The binder covered a patch of an ABM domain-containing protein from Pseudomonadota where helices lay beside a strand, and where nonpolar side chains were mixed with charged ones.

Target sequence: MITVIAEIKVKPGHRETVLKAIEKLIPSVLAEEGCGGYQPLVDIKAQVPWKQSLPDSVFMLEKWESIAHLEKHLEMEHMHRHRATIKDSVLDVNIQVLEEAL

Starting binder sequence: SAKLRQLRRMAKEAEAATKSRKAKREARQLMRDIDDLLRAMAQSPGENYALDVSYLTFKVFKLVRDVAEAIASGKDNPNDDDQ

Predicted structure:
């Protein structure tokens, strides 16, 4: 089982548009072989003064059984359509592919 | 744009290293896709290309890995082109 943490940086004012697109995408991704989780997260609404505020980011927390499952996911037709849908809203993507250390 | 040029060099090196006609065709297609994206970025610099760059990064790195694995396992052959 591997964990993916993806930060999607969006244009100011576009976060809800991207979240709505992700909401429509989730059932298709959860139905993929090897998907153990696919959850969008946003910066906490409460003020947390010791951290950087990230009001224009959506984080994906994903679980995949293997790197091969993740790679197949990235080529799924619904992922091609999803990327096309949000293209004009997204400024940057930072992806971490992680495994349990302990 | 520097990242796309790096990806293009990686695809060209994979094309040169592989004996597989299929892998060579894929490498050339990725180089064309990178060139198309570079052209689009030059013509419309205010548009967002982050997702396109992310996807091409994945495709090029996967190609490079698949070629390296085929060579290491002795499976890199000119006639691995399936129909």
């Amino acid at each position: 089982m591997i964990t993916v943490i993806a930060e999607i940086k969006v244009k100011p004012g576009h976060r809800e548009t991207v979240l709505k697109a992700i909401e429509k995408l989730i059932p298709s991704v959860l139905a993929e072989e090897g998907c153990g989780g696919y959850q969008p997260l946003v910066d906490i609404k409460a003020q947390v003064p010791w951290k950087q505020s990230l009001p224009d980011s959506v984080f994906m927390l994903e679980k995949w059984e293997s790197i091969a499952h993740l790679e197949k996911h990235l080529e799924m037709e619904h992922m091609h359509r999803h990327r096309a849908t949000i293209k004009d809203s997204v400024l940057d993507v930072n992806i971490q592919v992680l495994e349990e250390a302990l | 744009s520097a990242k796309l040029r790096q990806l293009r060099r990686m695809a060209k090196e994979a094309e040169a290293a592989t004996k597989s006609r299929k892998a060579k065709r894929e490498a050339r297609q990725l180089m064309r896709d990178i060139d198309d994206l570079l052209r689009a970025m030059a013509q419309s610099p205010g548009e967002n290309y982050a997702l396109d760059v992310s996807y091409l990064t994945f495709k090029v790195f996967k190609l490079v890995r698949d070629v390296a694995e085929a060579i290491a396992s002795g499976k890199d052959n000119p006639n691995d082109d399936d129909q």

The target's helices contributed E71, L74, E75, R83, I86, K87 and D88 to this surface, its strand L91, D92, V93 and I95, and its loops K11 and V90. The 83-residue minibinder faced them mainly with its third helix. All structures and changes in binding described here were computed, not measured. Every mutation was made in the binder, on the best design so far.

## Mutant 1: F58→M and K62→H

In helix 3, F58 rested against the target's E71, L74 and E75, while K62 only grazed the two glutamates. With methionine and histidine in their places, predicted affinity fell far below that of the starting design. No reliable binding arrangement emerged, and the effects of the two mutations could not be separated.

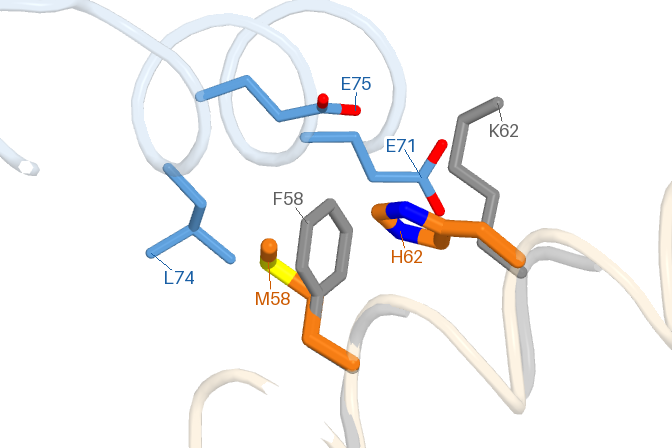
F58→M and K62→H overlaid on the earlier pose, with old side chains gray, new ones orange, and target residues E71, L74 and E75 blue. Throughout, dashed lines are the polar contacts of just the one model drawn; a bond that most other predictions lack is treated as absent in the text.

## Mutant 2: F58→Y and K59→Y

Tyrosines replaced both F58 and its neighbour K59, which formed a salt bridge with the target's E75. After these mutations, the binder was expected to bind much more loosely. It could not be placed with confidence. Tyrosine lacks the charge for a salt bridge, although either change might have been responsible.

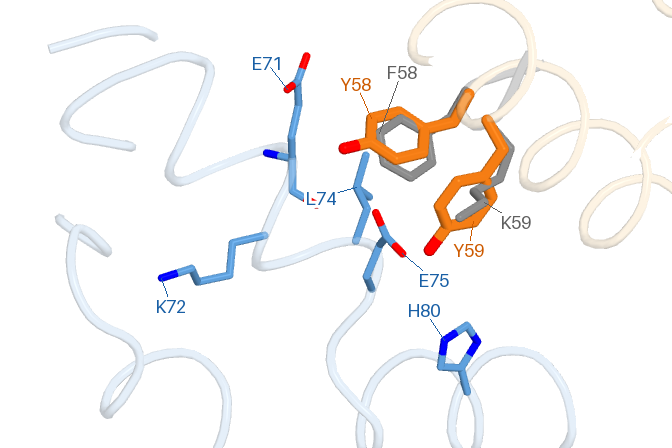
F58→Y and K59→Y overlaid on the earlier pose near target residues E71, L74 and E75.

## Mutant 3: F58→Y

Made alone, F58→Y added just a hydroxyl to the ring lying against the target's E71, L74 and E75. This variant was predicted to bind far less strongly than the starting design. Its position on the target was uncertain, suggesting that the site had little room for the hydroxyl or could not repay the cost of burying it.

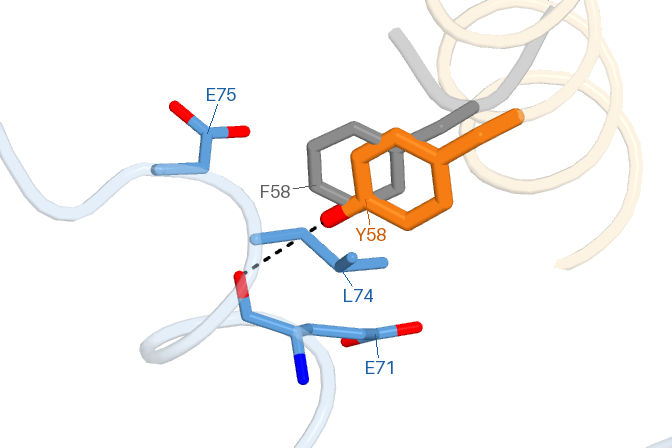
F58→Y beside target residues E71, L74 and E75.

## Mutant 4: K59→G

Glycine removed the side chain that paired with the target's E75. Modelled binding deteriorated sharply against the starting design, with no dependable complex. Loss of the salt bridge was a plausible cause, though flexible glycine also tends to destabilize helices.

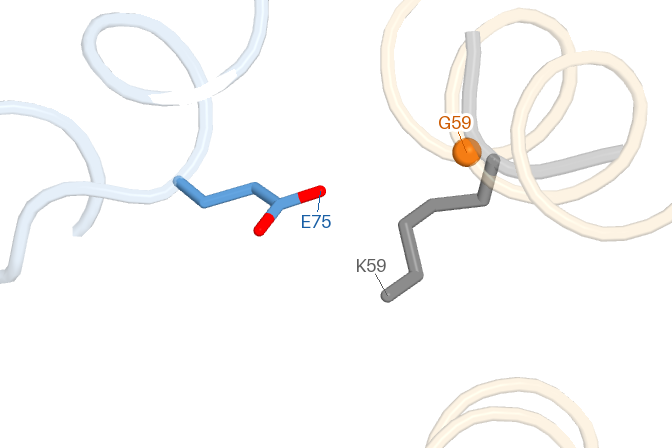
K59→G opposite target residue E75.

## Mutant 5: Y55→P

Proline replaced Y55, a helix 3 residue that leaned on the target's H80 and R83. Computed affinity showed a steep decline from the starting design, and the binder had no clear placement. Proline removed the aromatic ring and, lacking a backbone amide hydrogen, probably disturbed the helix too.

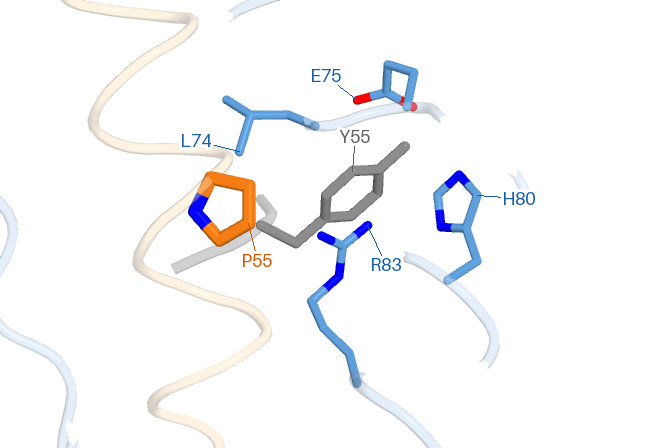
Y55→P near target residues L74, E75, H80 and R83.

## Mutant 6: K59→N

The lysine bridging to the target's E75 became a shorter, neutral asparagine. Afterward the binder was predicted to hold much more loosely than the starting design. No trustworthy arrangement was found. Together with the glycine result, this suggested a need for lysine's reach and charge, although both replacements are also poorer helix formers.

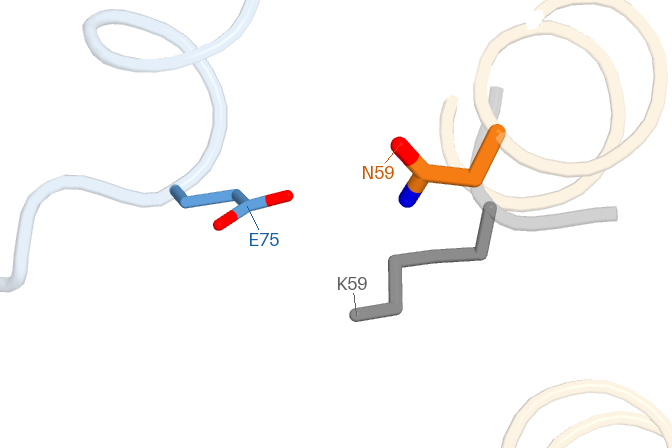
K59→N opposite target residue E75.

## Mutant 7: Y55→Q

Glutamine took the place of the ring that met the target's H80 and R83. In the prediction, this variant seemed to bind far less strongly, so the starting sequence remained the best design so far. The complex was poorly defined. Because glutamine suits helices, the likelier problem was the loss of a broad aromatic face.

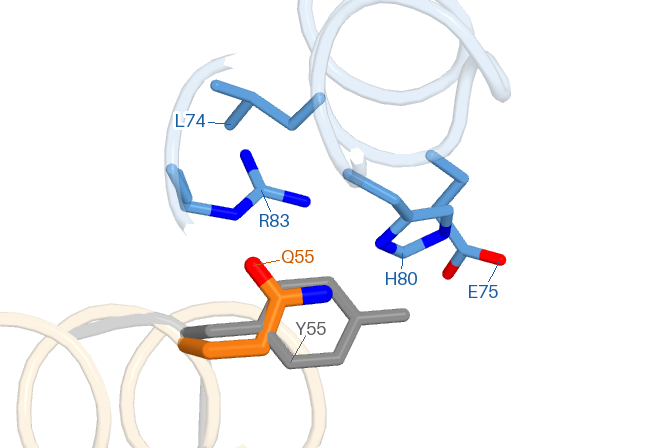
Y55→Q near target residues L74, E75, H80 and R83.

## Mutant 8: N48→L

Leucine replaced N48, which sat in the loop before helix 3 and only brushed the target's K11, K87, V90 and L91. Predicted binding improved greatly over the starting design, and the mutation was carried forward.

L48 nestled against the target's K11, D88 and L91, and its backbone formed a hydrogen bond to K87. Farther along the binder, Y55 gained a hydrogen bond to the target's E75. Charged side chains such as lysine have hydrocarbon stems, and leucine probably covered these and L91 better than polar asparagine had, anchoring the loop.

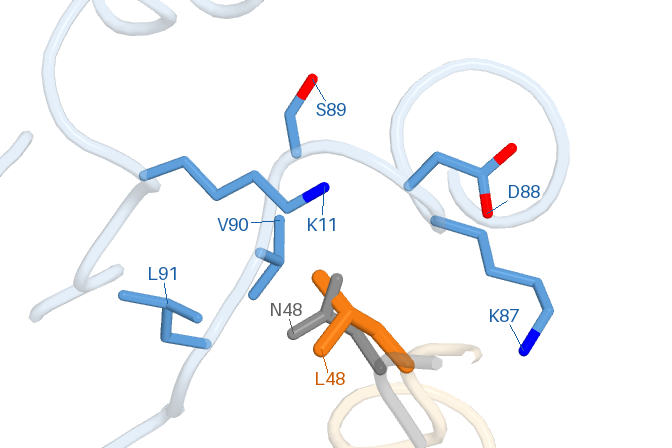
N48→L among target residues K11, K87, D88, V90 and L91.

## Mutant 9: N79→D

N79, in a loop near the binder's C terminus, had no lasting contact with the target and was changed to aspartate. Computed affinity showed no real departure from the best design so far, and the mutation was not kept. D79 also made no steady contact, so its charge was presumably too remote to matter.

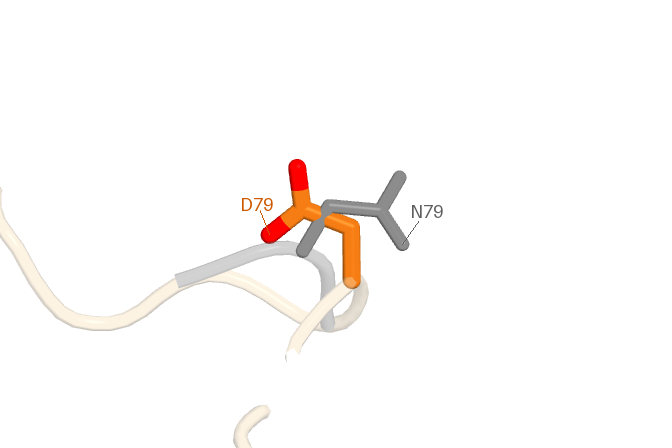
N79→D, with no target residue near enough to be drawn.

## Mutant 10: L51→N

Early in helix 3, L51 lay against the target's R83, I86 and V90. After its mutation to asparagine, the binder was expected to bind much more loosely than the best design so far. No convincing complex remained. The two side chains are similar in size, so the likely cost was placing a polar amide against nonpolar I86 and V90.

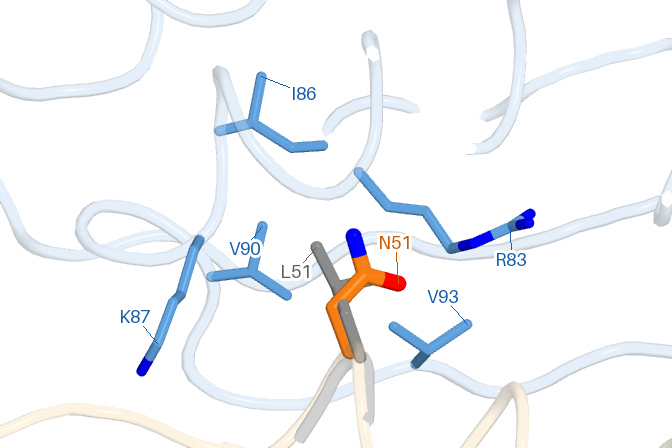
L51→N facing target residues R83, I86, K87, V90 and V93.

## Mutant 11: E47→G and Y55→F

Glycine replaced loop residue E47, which had started near the like-charged target residue D88 but now had no stable contact. Phenylalanine replaced Y55, which touched the target's H80 and R83 and hydrogen-bonded to E75. The variant was predicted to bind more strongly than the best design so far, and both mutations were carried forward with L48.

G47 made no steady contact. F55 kept only the contact with R83, while the binder's L51 gained one with the target's V93. The tyrosine hydroxyl thus appeared dispensable as long as the ring stayed. Its removal may have let the helix settle differently, or glycine may have relaxed the loop and removed residual repulsion. Neither mutation was tested alone.

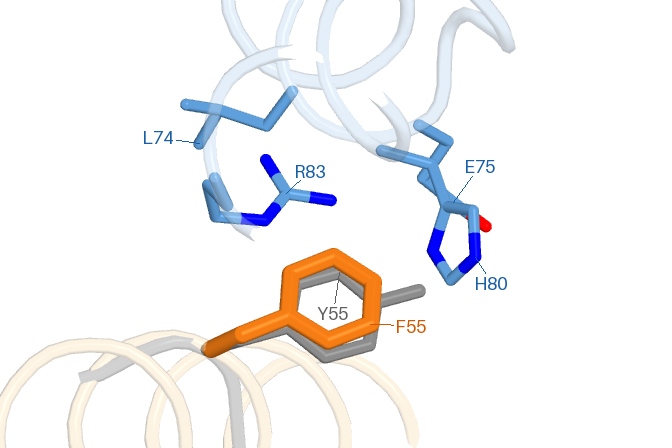
Y55→F near target residues L74, E75, H80 and R83.

## Mutant 12: F58→K and K59→R

Lysine replaced the ring on the target's E71, L74 and E75, and arginine replaced the lysine that lay along E75 and paired with its charge. Predicted affinity dropped far below the best design so far, leaving no reliable placement. Positive charge near the glutamates was apparently not enough. Loss of the ring was a likely cause, but arginine's own effect remained unknown.

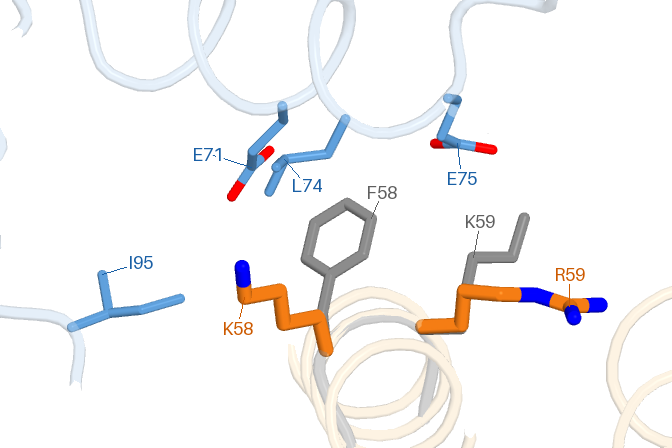
F58→K and K59→R overlaid on the earlier pose near target residues E71, L74, E75 and I95.

## Mutant 13: A50→T and F55→I

In helix 3, A50 skimmed the target's V90, L91 and D92, and F55 rested on R83. After they became threonine and isoleucine, the binder was modelled as binding much more loosely than the best design so far. Its position was unresolved. Both new side chains branch next to the backbone, which helices tolerate poorly, and isoleucine lacks a flat face to lay against arginine. Either mutation could have contributed.

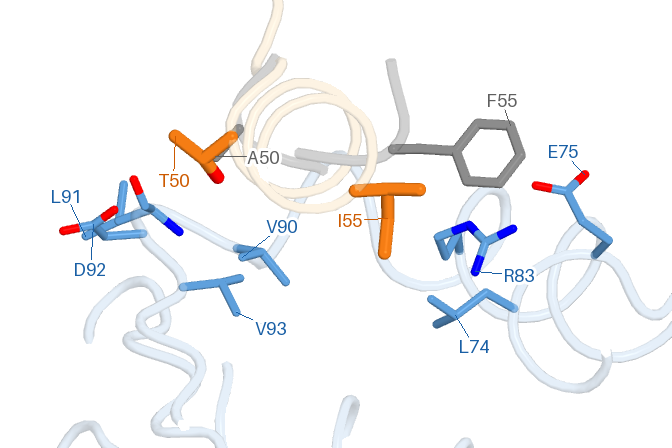
A50→T and F55→I near target residues R83, V90, L91 and D92.

## Mutant 14: L48→H and L51→F

Histidine replaced L48, which touched the target's K11, D88 and L91 and bonded through its backbone to K87. Phenylalanine replaced L51, which sat among R83, I86, K87, V90 and V93. By computation, the variant seemed to bind far less strongly than the best design so far.

H48 stayed against K11 and D88 and hydrogen-bonded to K11, but lost L91 and the backbone bond. F51 retained every partner except K87. The binder's A50 and F55 gained contacts with the target's D92 and E75, respectively. The bulkier ring may have shifted the helix, or histidine may have anchored the loop poorly; the added contacts apparently did not compensate.

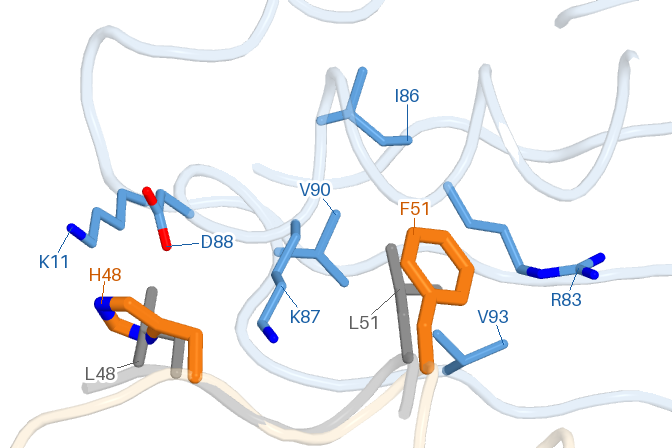
L48→H and L51→F among target residues K11, R83, I86, K87, D88, V90 and V93.

## Mutant 15: A40→E

Glutamate replaced A40, a helix 2 residue without a persistent target contact. Predicted binding held about steady against the best design so far, and the mutation was left behind. E40 only just reached the target's K87, while the binder's A50 gained contact with D92. So glancing an approach between opposite charges probably offered little.

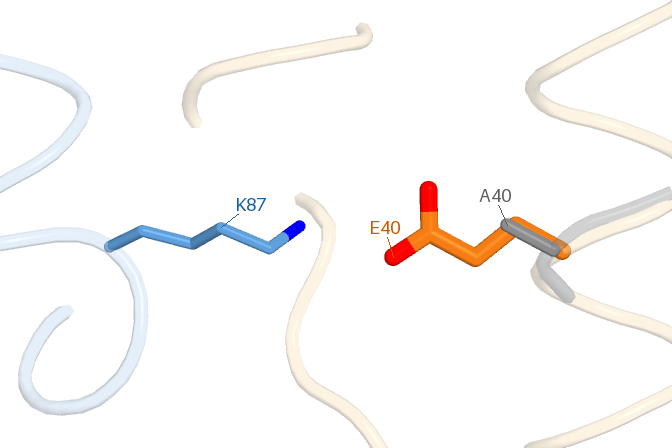
A40→E near target residue K87.

## Mutant 16: F58→M and K62→G

Methionine replaced F58 at the target's E71, L74 and E75, and glycine replaced K62, which by now rested on E71. Computed affinity declined steeply from the best design so far.

M58 touched the target's L74 and I95 but neither glutamate, G62 scarcely met E71, and the binder's F55 gained contact with L74. Flexible methionine may have been a poor substitute for the flat ring, while glycine gave up packing and may have loosened the helix. Their shares of the loss could not be assigned.

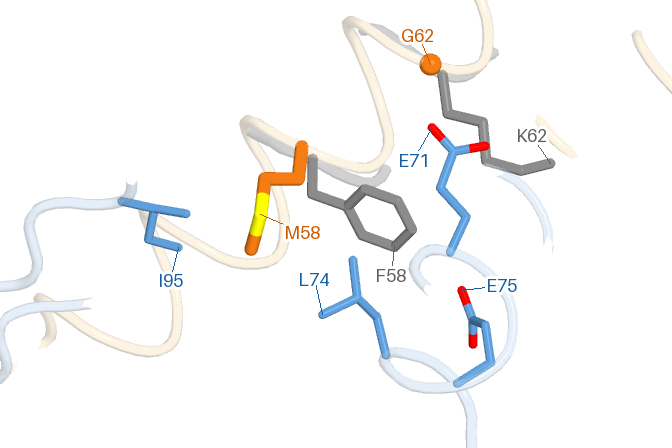
F58→M and K62→G beside target residues E71, L74, E75 and I95.

## Mutant 17: L48→P

Proline replaced the leucine that contacted the target's K11, D88 and L91 and made a backbone hydrogen bond to K87. Afterward the binder was expected to bind more loosely than the best design so far. P48 lay against K87 and D88, but the hydrogen bond and the contacts with K11 and L91 were gone. Proline's short reach and constrained backbone probably explained these losses.

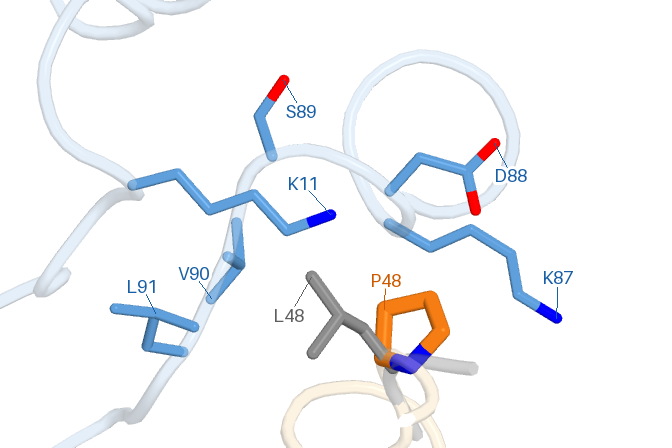
L48→P among target residues K11, K87, D88 and L91.

## The resulting design

The best design overall was mutant 11, carrying E47→G, N48→L and Y55→F. It had a confidently modelled interface and was predicted to bind far better than the starting design.

Final binder sequence: SAKLRQLRRMAKEAEAATKSRKAKREARQLMRDIDDLLRAMAQSPGGLYALDVSFLTFKVFKLVRDVAEAIASGKDNPNDDDQ

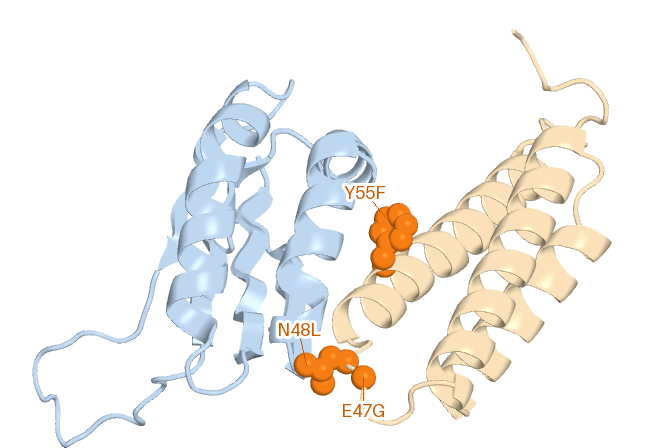
The whole final complex, with the target pale blue, the binder pale orange, and side chains that differ from the start as orange spheres.

Against this target, the predictions favored a row of nonpolar binder side chains: leucine at 48 against K11, D88 and L91, with a backbone bond to K87; leucine at 51 against I86, V90 and V93; an aromatic ring at 55 against R83; and phenylalanine at 58 against E71, L74 and E75. Beside this row, they favored lysine at 59, paired with the target's E75. The binder's D52 and R65 formed salt bridges to K87 and E71, respectively, and its K62 rested on E71, but the separate contributions of these three were untested.

The predictions disfavored polar replacements for L51 or the ring at 55, even an added hydroxyl at 58, short neutral residues at 59, and proline at 48 or 55. Adding negative charge outside the main interface, at 40 or 79, made little predicted difference.